Biochemist: What surface does the binder cover on this target, the archaeal large ribosomal subunit protein uL23?

Structural biologist: It lies across a strand, the adjoining loop and two helical stretches, one near the target's C-terminus. The binder has three helices and uses the second and third. All structures and binding outcomes here are computational predictions, plausible estimates rather than measured results.

Biochemist: The target sequence is: MKNRQILKFTHLTEKAMNNVERLNELVFVADIKASKPEIKKAIEDEYKVKVIRINTTIDQKKRKKVTVRLSEDNPAIDIATRLGMI

The starting binder is: SEFEELRRRLAESEEEVGELRREVKKRKYVPKRLILKALYSFSQLQMVYEELREMKGEISEEEFRRAEERVRRVKERYQELFAIVEEKREENQ

This is the structural model for those sequences.
């Protein structure tokens, strides 16, 4: 079964960009109705990475912002750069 | 208006990808700081596109189509930029 689009796009503020290097974290905007397990699976499946921590918040515009920390074997900057190519 | 602000942000994004491309092209080694700056700038374009789609039906069909096409062209320039970045990173391994 496919295709609710769970991940909408990467969301990178200056703070989030600093955390790419410091904490190996990426921020995504996800479907407001998606659960943490669904988001984790979508990220791991789409980018072939291991997610070691996931947190969600809802912003003032009612967007679900998802912060994921990746294992050290999956450098966040490399994943983000590959995203920019496609 | 919201649409005029969006168009200004789109124009800024288009100018910035041009500047980033020049900075990347002149370097043999692309520093992480520059890669992160490019990723931040590209994320701002993605925000613009999301906001544009929310305006469909609030602006004319012609305005929407023109803006969407411009977003697509700027996005293609970012895709090309990141391909150059990746090429240089591979050459330097």
């Amino acid at each position: 079964m496919k295709n609710r689009q769970i991940l909408k796009f990467t969301h990178l503020t200056e703070k989030a960009m600093n955390n790419v290097e410091r904490l190996n974290e990426l921020v995504f905007v996800a479907d407001i109705k998606a659960s943490k397990p669904e988001i984790k699976k979508a990220i791991e499946d789409e980018y072939k990475v291991k997610v070691i921590r996931i947190n969600t918040t809802i912003d003032q515009k009612k967007r679900k912002k998802v912060t994921v920390r990746l294992s050290e074997d999956n450098p966040a900057i490399d994943i983000a750069t590959r995203l920019g190519m496609i | 208006s919201e649409f005029e602000e969006l168009r200004r942000r789109l124009a800024e994004s288009e100018e910035e990808v041009g500047e980033l491309r020049r900075e990347v092209k002149k370097r043999k080694y692309v520093p992480k700081r520059l890669i992160l700056k490019a990723l931040y700038s590209f994320s701002q374009l993605q925000m613009v596109y999301e906001e544009l789609r929310e305006m469909k039906g609030e602006i004319s069909e012609e305005e929407f189509r023109r803006a969407e096409e411009r977003v697509r062209r700027v996005k293609e320039r970012y895709q090309e930029l990141f391909a150059i970045v990746e090429e240089k990173r591979e050459e330097n391994q």

What happens with I35V, F42H and Q46L in binder helix 2, plus Q79S in helix 3?

Structural biologist: That mutant scores about level with the start, which remains the current lead. V35 still meets target I77, and L46 still meets target F9, while H42 only grazes target G84, where the phenylalanine rested. S79 trades a hydrogen bond to the backbone of target I86 for one to M85. Largely preserved contacts may explain the tie.

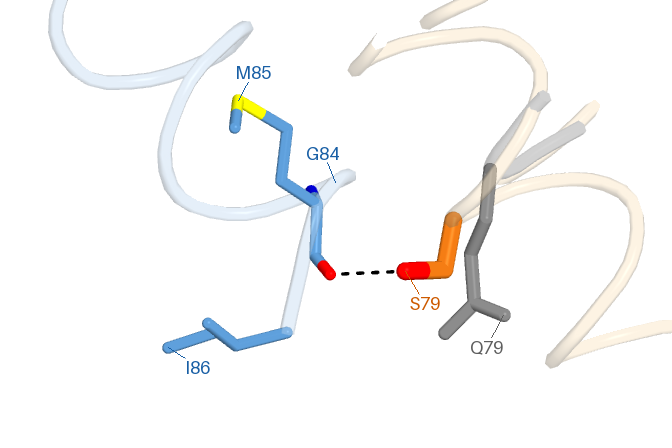
Q79S is shown near target G84, M85 and I86, with the old side chain gray, the new one orange and target residues blue. Here and below, any dashes link polar atoms that lie close in one sampled model; the text counts only contacts that most of the models share.

Biochemist: What about E86L, in helix 3?

Structural biologist: It is a better predicted binder and becomes the current lead. The glutamate touched only target M85, whereas leucine also reaches T81 and R82. A nonpolar side chain probably suits the methionine and the carbon-rich parts of its neighbors better than a carboxylate does. Elsewhere, binder E50 gains a salt bridge with target R63, and binder F82 loses touch with target M85.

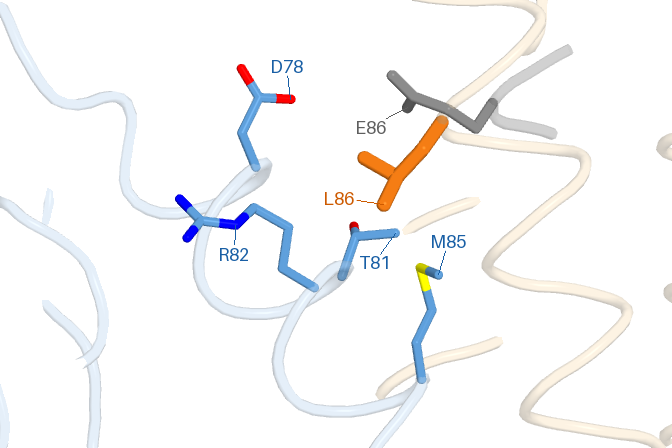
E86L is shown with target D78, T81, R82 and M85.

Biochemist: And I35N and K37E in helix 2, with F82Y and R89N in helix 3?

Structural biologist: The mutant scores far below the current lead, and the model cannot place it reliably. In the lead, binder I35 lies against target I77, binder F82 covers target T81 and G84, and binder R89 pairs with target D78. Binder K37 just brushes target M17. Adding polarity to nonpolar contacts while removing a salt bridge could be costly, but no single swap can be blamed.

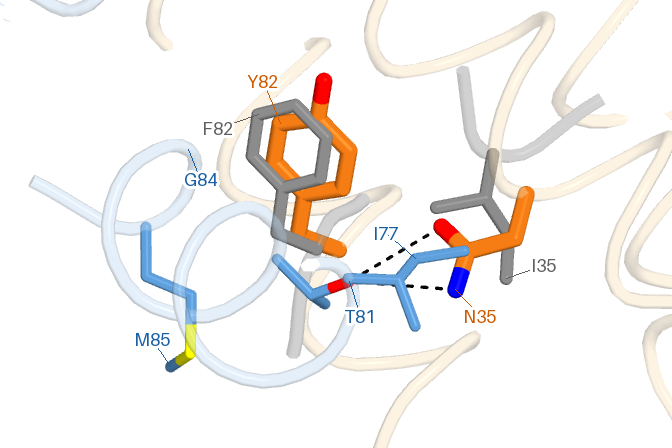
F82Y and I35N are shown with target I77, T81, G84 and M85.

Biochemist: How about L39I in helix 2, with Q79N, L86M and R89Q in helix 3?

Structural biologist: This is a far poorer predicted binder, with no dependable docked position. The swaps alter binder L39 against target A80, binder Q79's hydrogen bonds to the target's terminal backbone, and binder L86 against target T81, R82 and M85. They look conservative, but glutamine cannot replace R89's charge opposite target D78, and several small mismatches may add up.

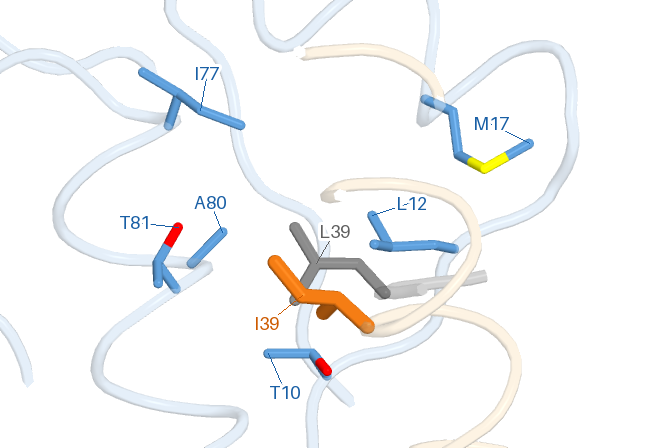
L39I is shown with target T10, L12, M17, I77, A80 and T81.

Biochemist: What does M47Q do, in helix 2?

Structural biologist: The prediction is essentially unchanged, so the current lead stays. Methionine rests against target H11, and glutamine hardly reaches it. That contact seems to contribute little.

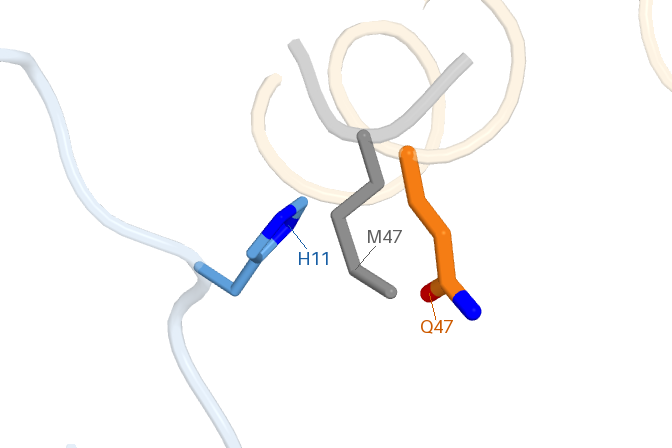
M47Q is shown beside target H11.

Biochemist: And L36T with Y40Q, a turn apart on helix 2?

Structural biologist: Together they score far below the current lead and leave the binding position uncertain. Binder L36 had covered target M17, V20 and I77, while binder Y40 spanned target L12, T13 and M17. Smaller, polar replacements would probably cover this largely hydrophobic patch poorly, though their separate costs are unknown.

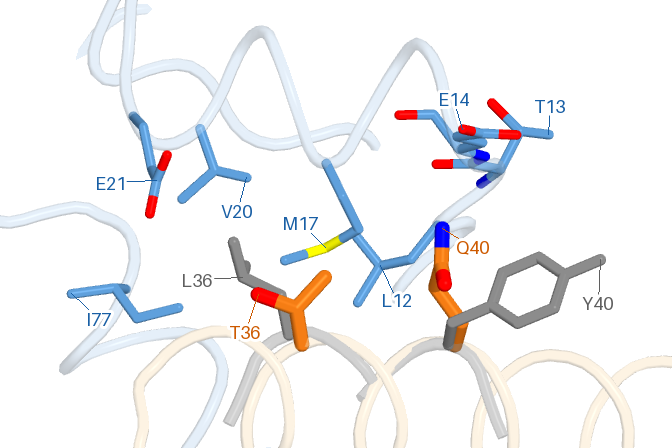
Y40Q and L36T are shown with target L12, T13, E14, M17, V20, E21 and I77.

Biochemist: What about L39K and F42Y in helix 2, with K75P and F82A in helix 3?

Structural biologist: That makes a far poorer predicted binder, with no trustworthy placement. Lysine brings a charge where binder L39 met target A80, and alanine removes the ring that covered target T81 and G84. Tyrosine adds a hydroxyl near target F9 and G84. Binder K75 scarcely touched target I86, but proline could distort its helix. Any of these might contribute.

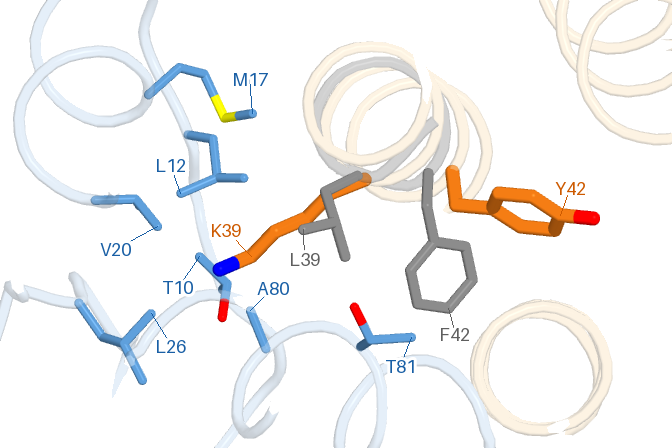
L39K and F42Y are shown on the earlier design's pose, with target T10, L12, M17, V20, L26, A80 and T81.

Biochemist: Take E2R in helix 1, F42N and Y49G in helix 2, and F82L in helix 3.

Structural biologist: This mutant scores above the current lead and replaces it, carrying all four swaps forward. N42 gives up the ring's contacts with target F9 and G84 for a hydrogen bond to the G84 backbone, which is accessible because glycine has no side chain. L82 keeps target T81 and G84 and adds M85. Binder Q46 gains hydrogen bonds to target T10, and binder L39 reaches target T81, although the salt bridge from binder E50 disappears. Binder positions 2 and 49 make no lasting contact before or after. The smaller residues at 42 and 82 may allow a closer fit, but neither is tested alone.

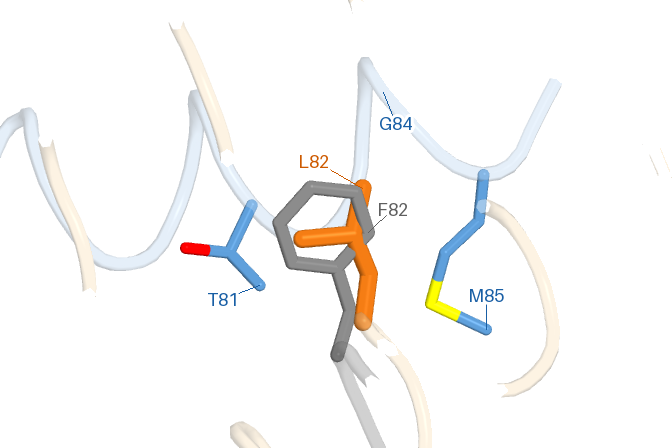
F82L is shown with target T81, G84 and M85.

Biochemist: What about L39I in helix 2, paired with K75D in helix 3?

Structural biologist: The pair scores below the current lead. I39 keeps target A80 and T81 and adds M17, but D75 loses the lysine's hydrogen bond to the backbone of target I86. Binder Q46 also loses its bonds to target T10. Since I86 ends the target chain, its terminal carboxylate may disfavor a nearby aspartate, although isoleucine's different branching could also shift the fit.

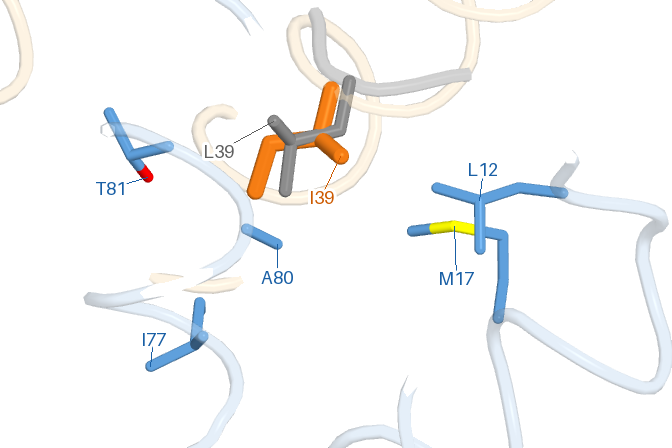
L39I is shown with target L12, M17, I77, A80 and T81.

Biochemist: And L36A and E54G in helix 2, with K75I and L86V in helix 3?

Structural biologist: Predicted binding is far poorer. A36 loses the leucine's contacts with target V20, E21 and I77 and only skims M17. V86 keeps target M85 but falls short of T81 and R82. G54 forfeits a salt bridge with target K61, and I75 the hydrogen bond to target I86. The drop probably reflects these losses together.

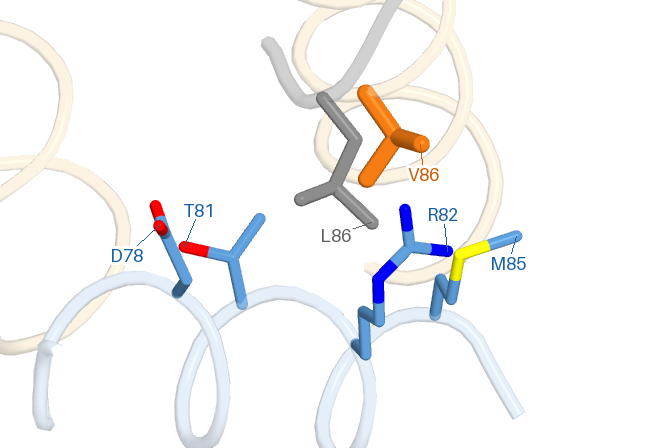
L86V is shown with target D78, T81, R82 and M85.

Biochemist: How do L82A and R89K fare, both in helix 3?

Structural biologist: They give a poorer predicted binder than the current lead. K89 preserves the salt bridge with target D78. A82 touches target G84 and I86 but loses T81 and M85, and binder L36, L39 and K75 also shed contacts. The small alanine is the likelier cause, though the pairing leaves that open.

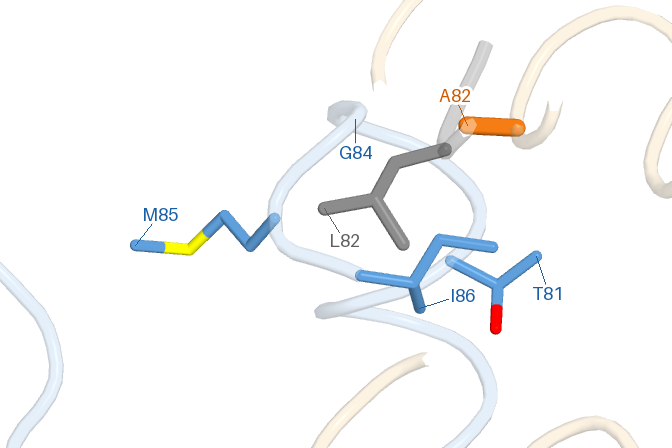
L82A is shown with target T81, G84, M85 and I86.

Biochemist: What about M47T and E50Y, in helix 2?

Structural biologist: This mutant scores far below the current lead. Binder position 47 trades a faint contact with target H11 for faint ones with F9 and R63. Y50 keeps the glutamate's contact with target F9 and adds R63. Meanwhile, binder Q44 loses its hydrogen bond to target L12, and binder Q46 its bond to the target T10 side chain. The ring may displace the helix, but the contacts don't fully explain so large a drop.

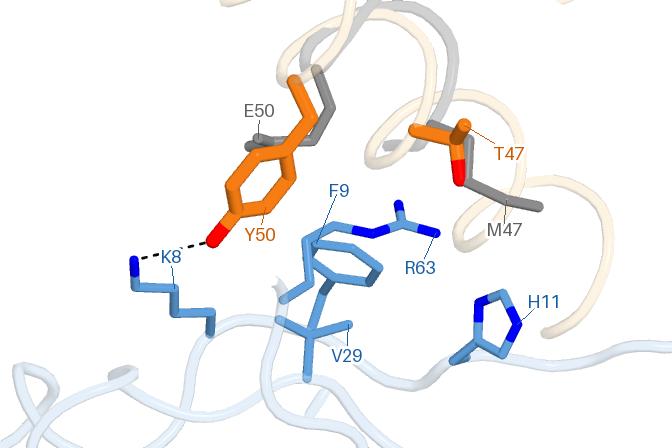
E50Y and M47T are shown with target K8, F9, H11, V29 and R63.

Biochemist: And S43D, in the same helix?

Structural biologist: It is a poorer predicted binder. Serine hydrogen-bonds to the backbone of target T10 and L12. Aspartate keeps only the L12 bond, though it also touches target H11. Binder Y40 loses target L12 and T13, and binder Q44 loses its hydrogen bond. This spot seems to need a small hydroxyl, which can both donate and accept, where a bulkier carboxylate only accepts.

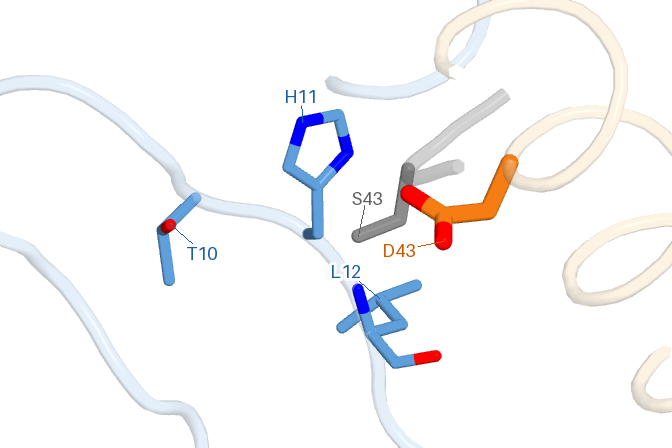
S43D is shown with target T10, H11 and L12.

Biochemist: What happens with Q46L in helix 2 and A83S in helix 3?

Structural biologist: The mutant scores below the current lead. L46 still lies against target F9 but cannot make the glutamine's hydrogen bonds to target T10. S83 sits more firmly against target M85 than alanine did, while binder Y40, Q44 and E50 lose contacts. Q46L was part of an earlier tie, but Q46 then had no bonds to T10 to lose, which may explain the difference.

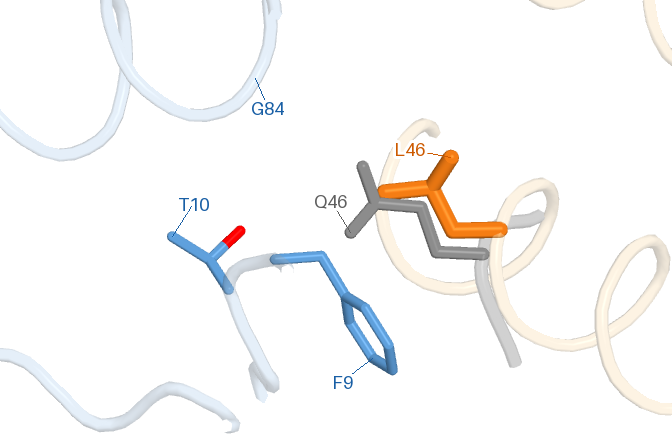
Q46L is shown with target F9, T10 and G84.

Biochemist: How about G18E in helix 1, N42F in helix 2, and L81I and L82F in helix 3?

Structural biologist: The result is a poorer predicted binder. Binder positions 18 and 81 make no persistent target contact either way. F42 touches target G84 without the asparagine's hydrogen bond, and F82 lacks the leucine's contact with target M85. Binder Q44 and Q46 lose hydrogen bonds to the target backbone too. Restoring both rings reverses part of the earlier gain in contacts, supporting the idea that N42 and L82 fit better as a pair.

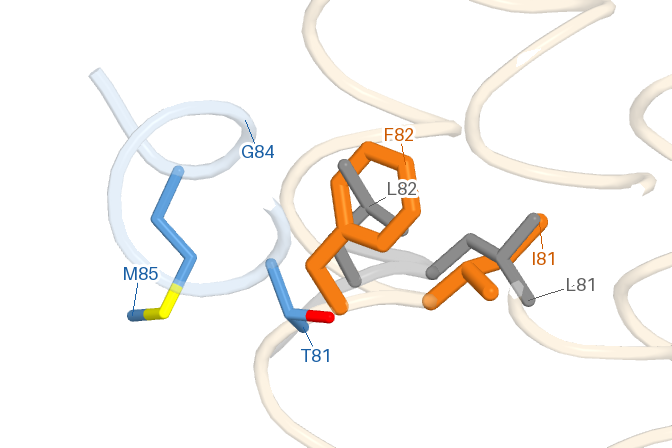
L82F and L81I are shown with target T81, G84 and M85.

Biochemist: And E12K with L20F, in helix 1?

Structural biologist: That mutant scores above the current lead and takes its place. Neither position keeps in touch with the target, before or after. The only new neighbors are binder R2 and target K61, whose like charges should not help. The contacts don't explain the gain.

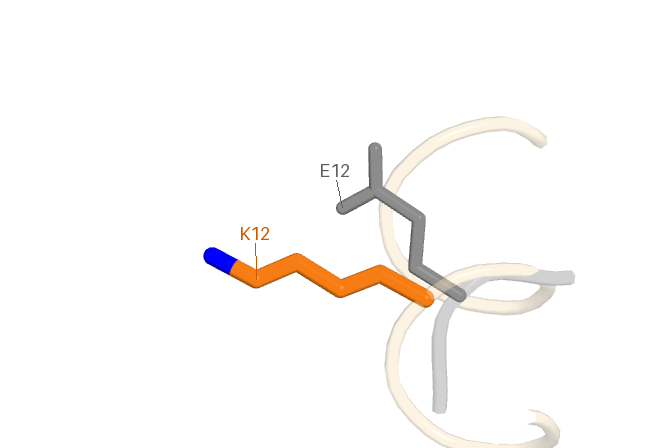
E12K is shown, with no target residue close enough to be drawn.

Biochemist: Which design comes out best overall?

Structural biologist: That last mutant, which carries E2R, E12K, L20F, F42N, Y49G, F82L and E86L. It scores far above the start, and its interface is confidently predicted.

Its sequence is: SRFEELRRRLAKSEEEVGEFRREVKKRKYVPKRLILKALYSNSQLQMVGEELREMKGEISEEEFRRAEERVRRVKERYQELLAIVLEKREENQ

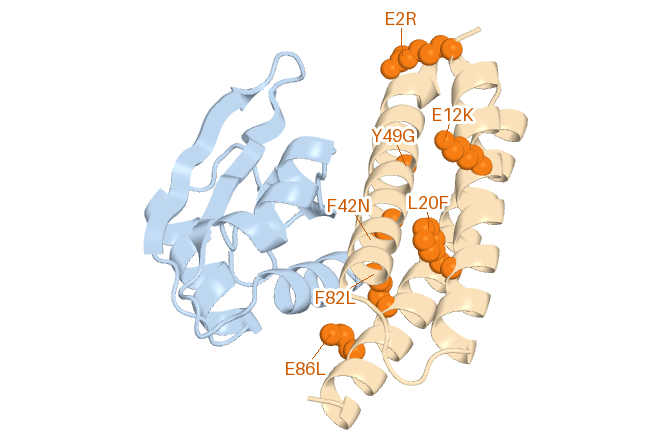
The whole final complex is shown, with the target pale blue, the binder pale orange and side chains that differ from the start as orange spheres.

Biochemist: So what does this target want from a binder?

Structural biologist: The predictions favor substantial hydrophobic side chains on binder helix 2, with I35, L36, L39 and Y40 covering the target from L12 and M17 across to I77 and A80. On binder helix 3, they favor leucines at 82 and 86 against target T81 and its neighbors.

Around these, they favor neutral hydrogen-bonding groups: binder N42 at target G84, binder S43, Q44 and Q46 along target T10 to L12, and binder Q79 at target M85. Binder K75 reaches the target's terminal backbone, while binder R89 and E54 complement target D78 and K61.

They disfavor aspartate at binder position 43 and mutants that shrink the hydrophobic contacts, make them polar or break the hydrogen bonds to the target's strand and loop. Only E86L, S43D and the neutral M47Q are tested singly, so the other preferences are inferences from combined swaps and modelled contacts.